# A nanobody against the sporulation protein YqfC

A tyrosine flanked by two glutamates marked the middle of this site on YqfC, a sporulation protein from Lactonifactor. The site lay mostly on strands, and the binder was a nanobody. All structures and binding effects below were estimated by modelling, and none was tested experimentally.

Target sequence (possibly a single domain): MKHKKPKKLAGDIVNTLQIPRDLAYRDVVVTIVGSSELYIENYKSILEYEDWGILVQTKKGKIRVEGRNLKIEYYTSEEMKIQGCILHVYHE

Starting nanobody: DVQLVESGGGLVQPGGSLRLSCAASGDISSIVIMGWYRQAPGKQRELVATISSGGTTNYADSVKGRFTISRDNAKNTVYLQMNSLRPEDTAVYYCNAKSVRRGEGPVDYWGQGTLVTVSS

Co-folded model of the target and the binder:
Amino acid sequence: MKHKKPKKLAGDIVNTLQIPRDLAYRDVVVTIVGSSELYIENYKSILEYEDWGILVQTKKGKIRVEGRNLKIEYYTSEEMKIQGCILHVYHE
Amino acid sequence: DVQLVESGGGLVQPGGSLRLSCAASGDISSIVIMGWYRQAPGKQRELVATISSGGTTNYADSVKGRFTISRDNAKNTVYLQMNSLRPEDTAVYYCNAKSVRRGEGPVDYWGQGTLVTVSS
């Protein structure tokens, strides 16, 4: 049976390898869809939020998204969707 | 309908310290970030420090090691401890809170500002 993606259960560890929540954080995953949509999975917290820039904390550092008219369309404990004109995405 | 009230500004000599406070009230459950911005005369407003609802902090390079942001969740109050103040820190300091609203950019709430003057 195929193992379920951690993002569905990253904050709520499911099953036999019970890992404390702070140790269960996975590497950040950034998915860019076209030039206007970006998803961040496995982030910890939002550090800066401007229409020109969004900064999030991850397990191993920070991810900065730069652009124009940026907005967080939604967020959960482990996933967010950013929409707008995406110009740069990088580790800080 | 989030209200932010700053206090703690004033006149201080270089090398001195001040502690700013920002009390939040109203519909605060949607706030994801609180922080401090500052604006000196003739300059654009700049980020100083932020703190997430979970307590993670972030600082502008110009204040790292001198300023500390903290929060007291029981009082819904955010503090900025400013040490080793310099004349270039002179500005009006504004408390800011940001919330997320689906389909919109950052929803900003601002305090009225508190003046910090660093002068000999």
């Amino acid at each position: 049976m195929k193992h379920k993606k951690p993002k569905k259960l990253a904050g709520d560890i499911v099953n036999t390898l019970q890992i404390p929540r702070d140790l269960a954080y996975r590497d950040v995953v950034v998915t860019i869809v076209g030039s206007s949509e970006l998803y961040i999975e496995n982030y910890k917290s939002i550090l800066e939020y401007e229409d020109w820039g969004i900064l999030v904390q991850t397990k191993k550092g920070k991810i900065r998204v730069e652009g124009r008219n940026l907005k967080i369309e939604y967020y959960t404990s482990e996933e967010m969707k950013i929409q707008g004109c995406i110009l740069h995405v990088y580790h800080e | 309908d989030v209200q932010l009230v700053e206090s703690g500004g004033g006149l201080v000599q270089p090398g001195g310290s001040l502690r700013l406070s920002c009390a939040a009230s109203g519909d605060i459950s949607s706030i994801v970030i609180m922080g401090w911005y500052r604006q000196a005369p003739g300059k654009q407003r700049e980020l100083v420090a932020t703190i997430s609802s979970g307590g993670t902090t972030n600082y502008a390079d110009s204040v790292k090691g001198r300023f500390t942001i903290s929060r007291d969740n029981a009082k819904n109050t955010v503090y900025l401890q400013m040490n080793s103040l310099r004349p270039e820190d002179t500005a009006v300091y504004y408390c800011n809170a940001k919330s997320v609203r689906r389909g919109e950019g950052p929803v900003d709430y601002w305090g009225q500002g508190t003046l910090v003057t660093v002068s000999s």

Numbering is sequential along each chain rather than by an antibody scheme. Each mutant changed the nanobody and was compared with the running best, initially the starting design.

## CDR3 beside the central tyrosine

With E104Y engineered into CDR3, the target was predicted to find the binder a far looser partner. Glutamate and tyrosine alike only grazed target Y49, K71 and I72, so the contacts did not explain the drop.

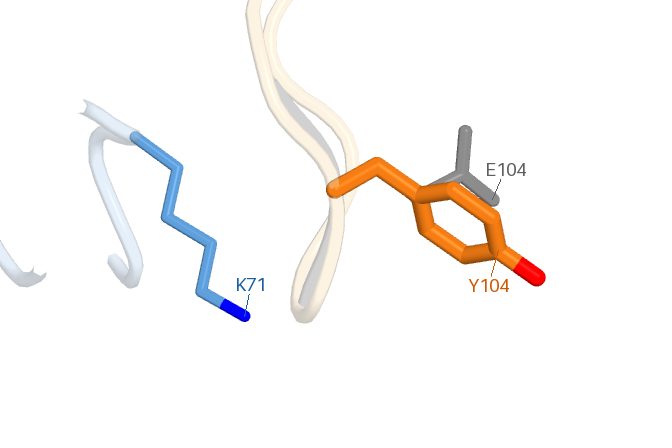
E104Y beside target K71, with the old side chain gray, the new one orange and target residues blue, as in all close-ups. Throughout, dashed lines are the polar contacts of just the one model drawn; only those that persist from model to model count as bonds in the text.

Predicted binding with P106R, also in CDR3, worsened sharply. The proline had rested against target Y49, E50 and D51, and the mutant could not be placed reliably. Arginine might seem suited to those acids, but a compact ring probably fitted the spot better.

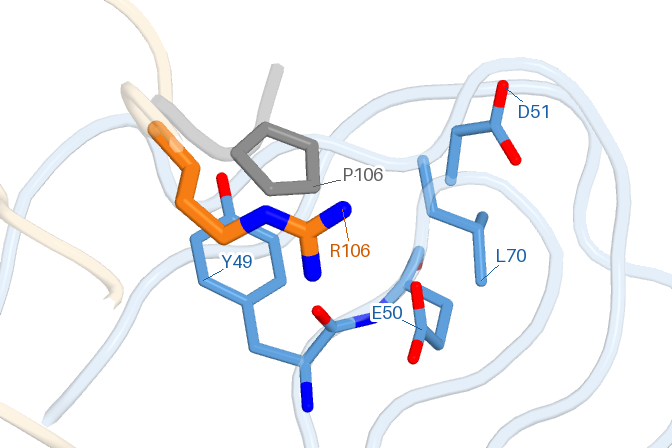
P106R laid onto the earlier pose, with target Y49, E50, D51 and L70.

## CDR1 and CDR2 along the strands

V32F in CDR1, with T56L and N58R in CDR2, was predicted to be strongly affinity-reducing. V32 had touched target Y75, while T56 had hydrogen-bonded to target S45 and N58 to target E48 and K62. No dependable pose emerged. Added bulk and lost hydrogen bonds were plausible causes, though no change could be singled out.

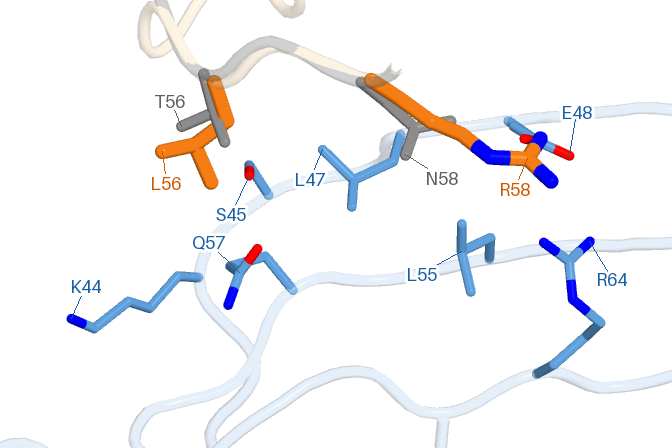
T56L and N58R laid onto the earlier pose, near target S45, L47, E48 and Q57.

After T50Q and S52T in CDR2 and R102D in CDR3, the binder was expected to hold the target much more loosely than the running best did. T50 had hydrogen-bonded to the backbone of target L47, while the other two had made only glancing contacts. The mutant's placement was uncertain, and glutamine may have been too long to keep that bond.

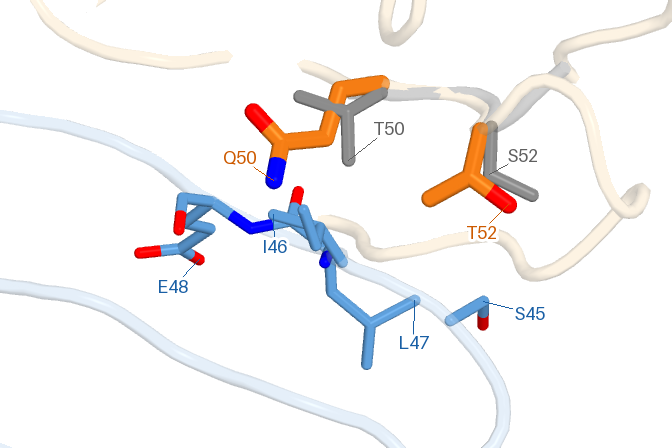
S52T and T50Q laid onto the earlier pose, with target S45, I46, L47 and E48.

With T56D in CDR2, the target was predicted to find the binder a tighter partner. Aspartate gave up threonine's contact with target L47, kept the S45 hydrogen bond and Q57 contact, and added a salt bridge to target K44. That charge pairing probably helped. Binder I33 also reached target L47, N58 reached target L55, and the T57 backbone bonded to target K62. This mutant became the running best.

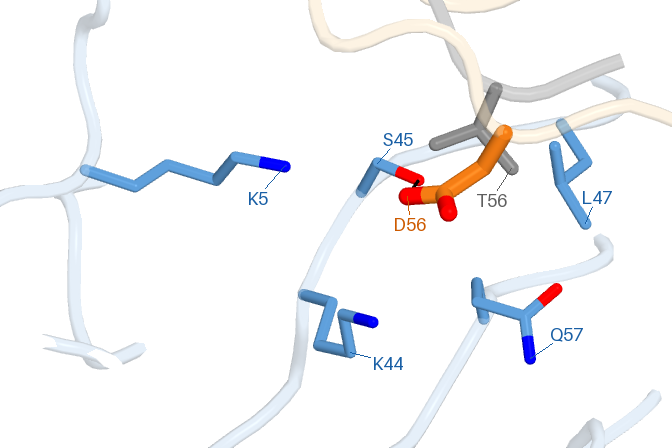
T56D with target K44, S45, L47 and Q57.

Modelled binding with I28T and S29Y in CDR1, plus D56R in CDR2, worsened greatly. Neither CDR1 position had made lasting contact, and the mutant had no trustworthy pose. Replacing the salt bridge with a positive charge near target K44 was the likeliest cause, but it was not tested alone.

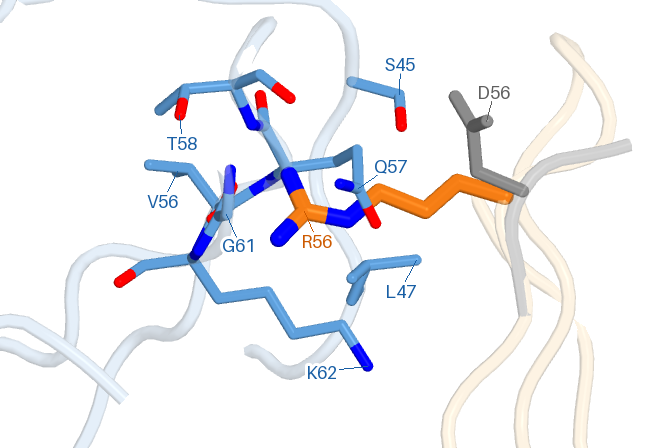
D56R laid onto the earlier pose, near target S45, L47, Q57 and K62.

## Position 33 and the CDR3 tip

The combination of S30N and I33Y in CDR1 with E104Y in CDR3 was computed to be affinity-neutral. Y33 kept isoleucine's contacts with target I46, L47 and E48 and added a hydrogen bond to the target Y49 backbone. N30 and Y104 only brushed the target. Hydrogen bonds from binder N58 to target K62 and from the G103 backbone to target K71 disappeared, perhaps offsetting the new one.

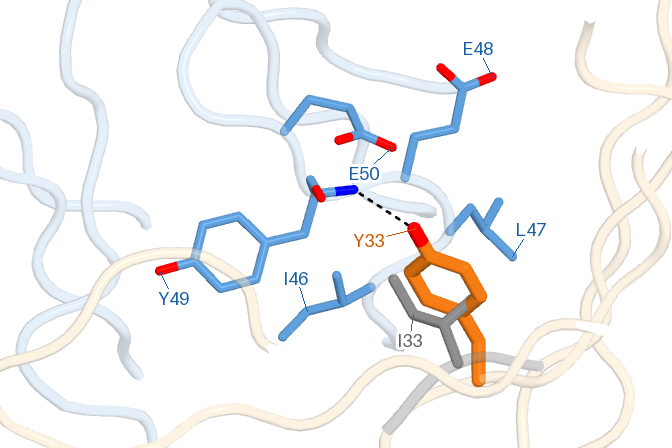
I33Y with target I46, L47, E48, Y49 and E50.

After E104Y alone, now on the D56 background, the binder was predicted to hold on about as tightly as the running best did. Tyrosine skimmed target Y49 and K71, much as glutamate had. The same change had fared far worse in the starting design, a difference these faint contacts did not explain.

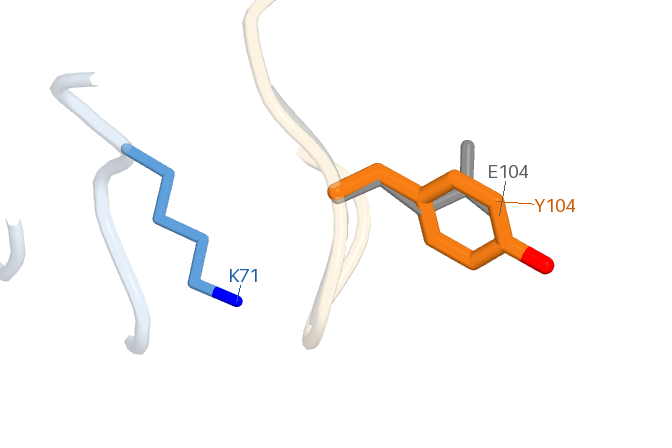
E104Y beside target K71.

With S29Y and I33N in CDR1 and G103H in CDR3, the target was expected to find the binder a much looser partner. Position 29 stayed out of steady contact. N33 traded isoleucine's nonpolar contact for hydrogen bonds to the backbone of target I46 and L47, and H103 lost glycine's backbone bond to target K71. Either loss could have mattered.

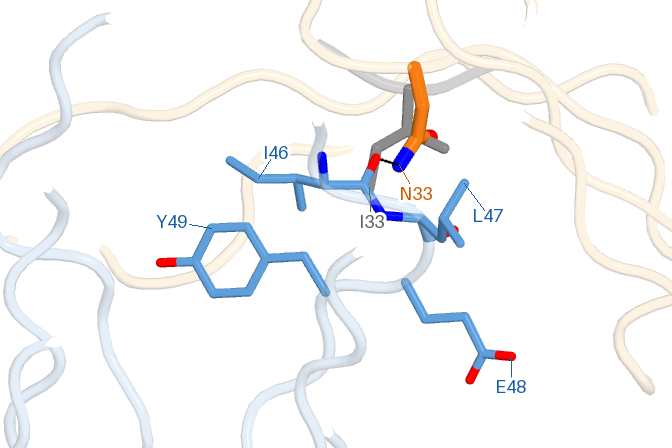
I33N with target I46, L47, E48 and Y49.

## Small side chains in CDR2 and CDR3

Predicted binding with S52R in CDR2 worsened severely. In the running best, this serine hydrogen-bonded to target S45. The mutant found no reliable position, suggesting too little room for a long, charged side chain against the strand.

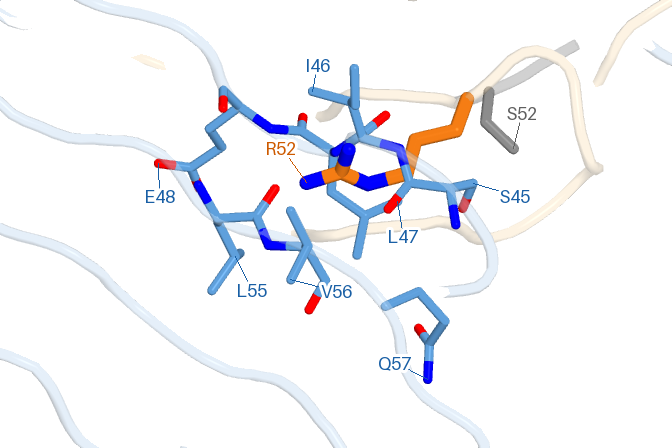
S52R laid onto the earlier pose, near target S45, I46, L47 and Q57.

V100I in CDR3 was modelled as affinity-neutral. Isoleucine nestled against target Y49, I72 and Y75 just as valine had, although binder P106 lost touch with target D51. This hydrophobic patch seemed to accept an extra carbon without rewarding it.

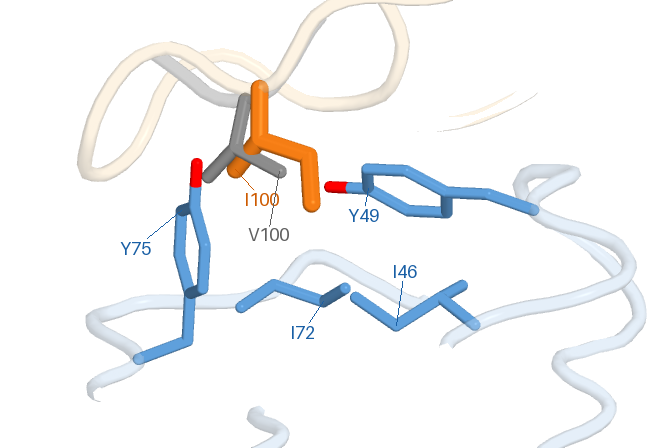
V100I with target I46, Y49, I72 and Y75.

After S53G in CDR2, the binder's predicted hold was about as tight as that of the running best. Neither serine nor glycine made consistent contact with the target, so there was apparently little to lose.

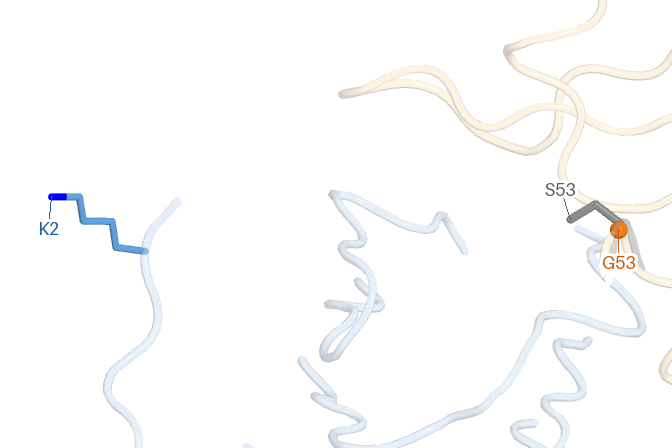
S53G with target K2.

## The central strand and its flanks

With I33Y in CDR1, T57Y in CDR2 and V107I in CDR3, the target was predicted to find the binder a tighter partner. Y33 again covered target I46, L47 and E48 and bonded to the Y49 backbone. Y57 kept threonine's backbone bond to target K62, and position 107 still made no steady contact. Binder N58 left target L47 and leaned against K62 instead of bonding to it. No single change could be credited, and all three were carried forward as the new running best.

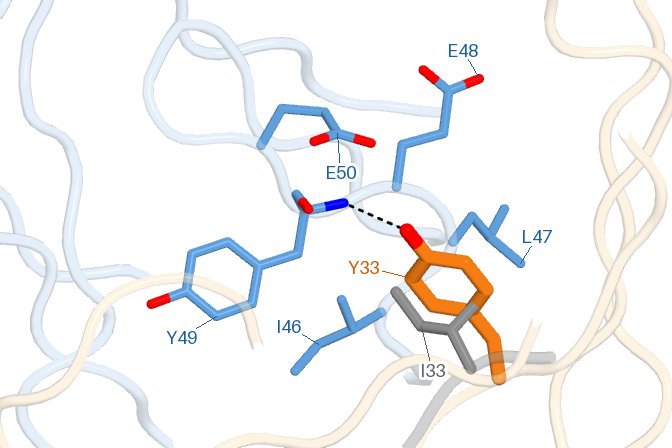
I33Y with target I46, L47, E48, Y49 and E50.

Computed binding with K98G in CDR3 worsened drastically. The lysine had lain along target Y49, hydrogen-bonded to its backbone and formed a salt bridge with target E50. Glycine could offer none of those side-chain interactions, which probably explained why the mutant had no credible pose.

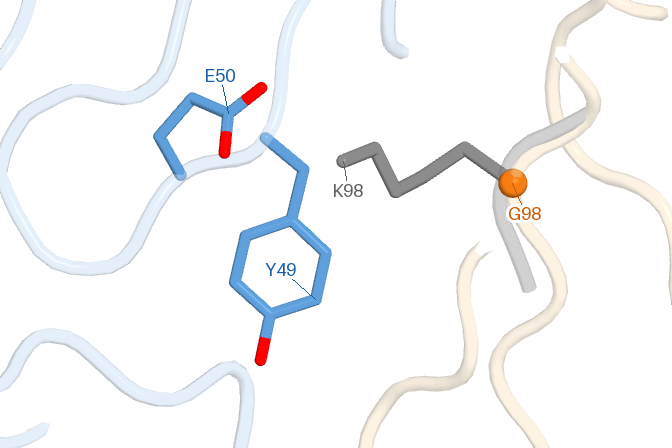
K98G laid onto the earlier pose, with target Y49 and E50.

N58T in CDR2 was predicted to be affinity-neutral. Asparagine had hydrogen-bonded to target E48 and touched L55 and K62, whereas threonine simply lay against target L47, E48 and L55. The hydrogen bond thus appeared replaceable by close contact.

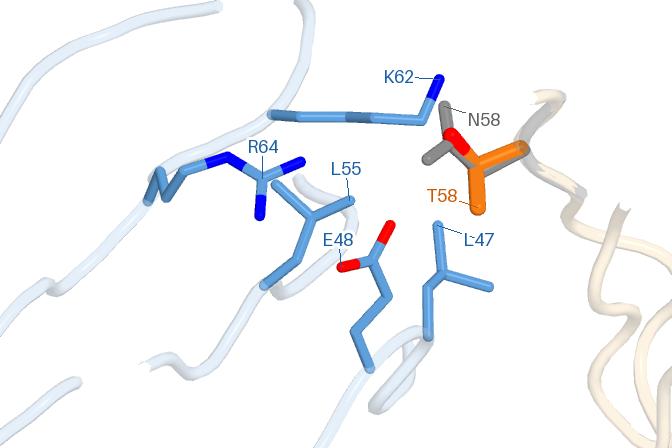
N58T with target L47, E48, L55, K62 and R64.

After S30T and Y33T in CDR1 and N58L in CDR2, the binder was expected to hold on more loosely than the running best did. Position 30 still only grazed target Y75. T33 bonded to the target I46 backbone but lost tyrosine's broad coverage, and L58 touched target E48 and L55 without a hydrogen bond. Bonds from the binder backbone at Y57 to target K62, and at E104 to target Y49, also vanished. The loss may have been cumulative.

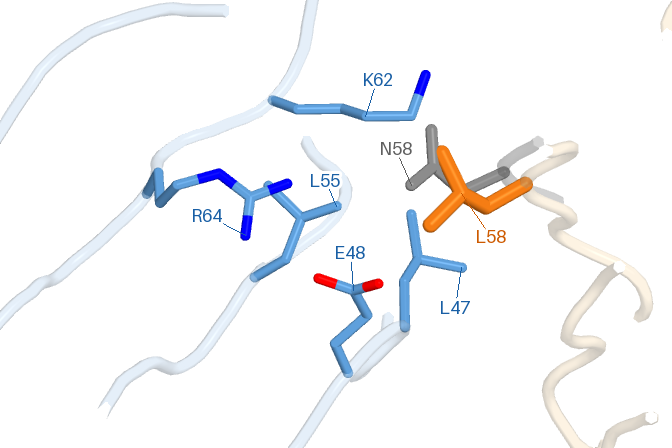
N58L with target L47, E48, L55, K62 and R64.

With P106A in CDR3, the target was predicted to find the binder a looser partner. Alanine kept the contact with target Y49 but not with E50, and the binder's E104 backbone lost its bond to target Y49. Given the arginine result too, proline probably both filled this spot and shaped the loop.

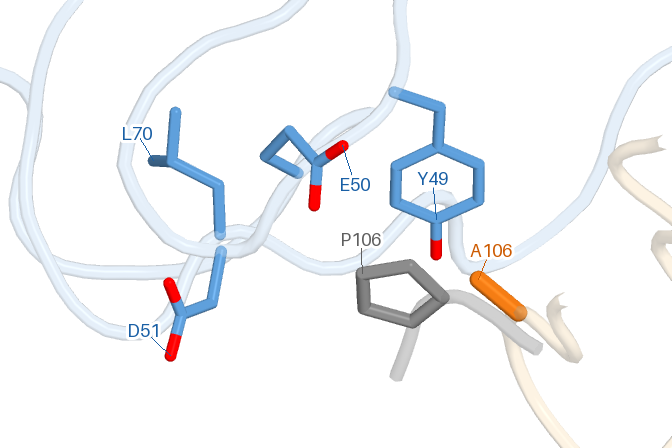
P106A with target Y49, E50, D51 and L70.

Modelled binding with Y33I in CDR1, plus V100F and I107L in CDR3, worsened. I33 still covered the strand but lacked the bond to the target Y49 backbone. F100 left target Y49 and spread over I72, E73, Y74 and Y75, while position 107 remained out of steady contact. Binder V32 lost target I46, and P106 lost target E50. Phenylalanine may have been too large, though its effect was not isolated.

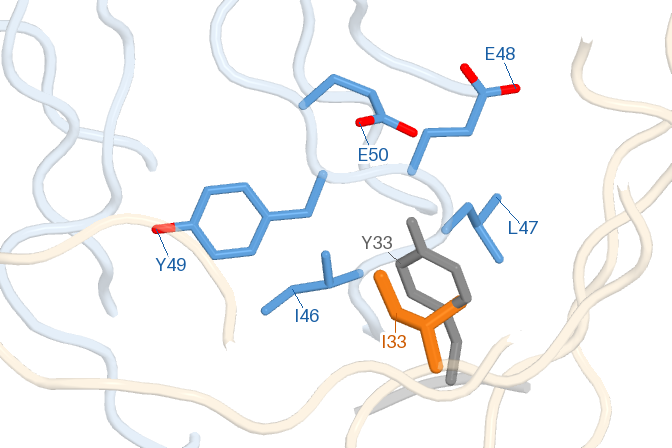
Y33I with target I46, L47, E48, Y49 and E50.

Y33P in CDR1 was computed to be affinity-neutral. Proline retained target I46 and L47 but gave up E48 and the Y49 backbone bond. Binder T50 gained contact with target L47, and binder D108 no longer sat close to the like-charged target E50, which may have compensated. Tyrosine's hydrogen bond therefore seemed dispensable.

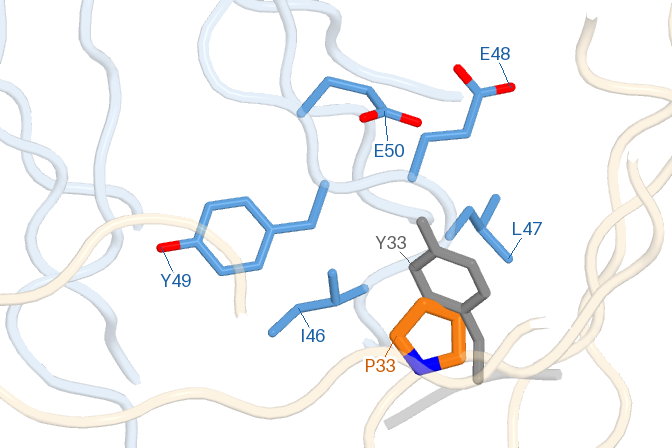
Y33P with target I46, L47, E48, Y49 and E50.

## The whole interface

The overall best design carried I33Y, T56D, T57Y and V107I. It was predicted to bind far better than the starting nanobody, and its interface was modelled with confidence.

Final nanobody: DVQLVESGGGLVQPGGSLRLSCAASGDISSIVYMGWYRQAPGKQRELVATISSGGDYNYADSVKGRFTISRDNAKNTVYLQMNSLRPEDTAVYYCNAKSVRRGEGPIDYWGQGTLVTVSS

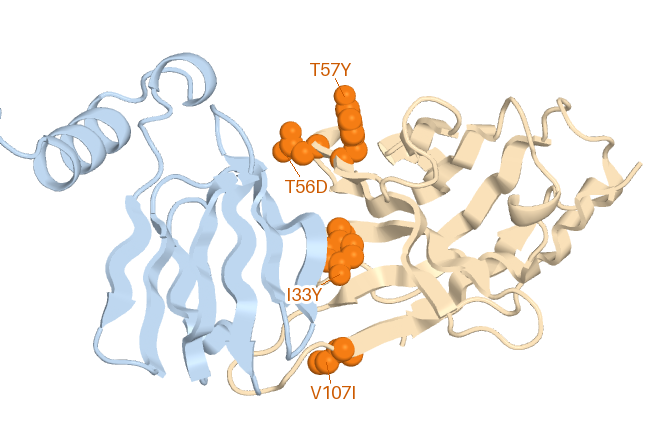
The final complex, with the target pale blue, the binder pale orange and side chains that differ from the start as orange spheres.

The predictions favored a binder built around target Y49 and E50, with lysine at 98 to pair with the acid and proline at 106 against both residues. Valine or isoleucine at 100 suited the patch of target Y49, I72 and Y75. In CDR2, they favored aspartate at 56 facing target K44, a small serine at 52, and asparagine or threonine at 58. Position 33 did well covering target I46 and L47, with either tyrosine or proline. The binder's Y37 and T50 supplied hydrogen bonds to target E50 and the target L47 backbone, though neither was varied alone.

The predictions disfavored arginine at 52 or 106, glycine at 98 and alanine at 106. Arginine at 56, small polar residues at 33 and phenylalanine at 100 also looked best avoided, although they were seen only alongside other changes.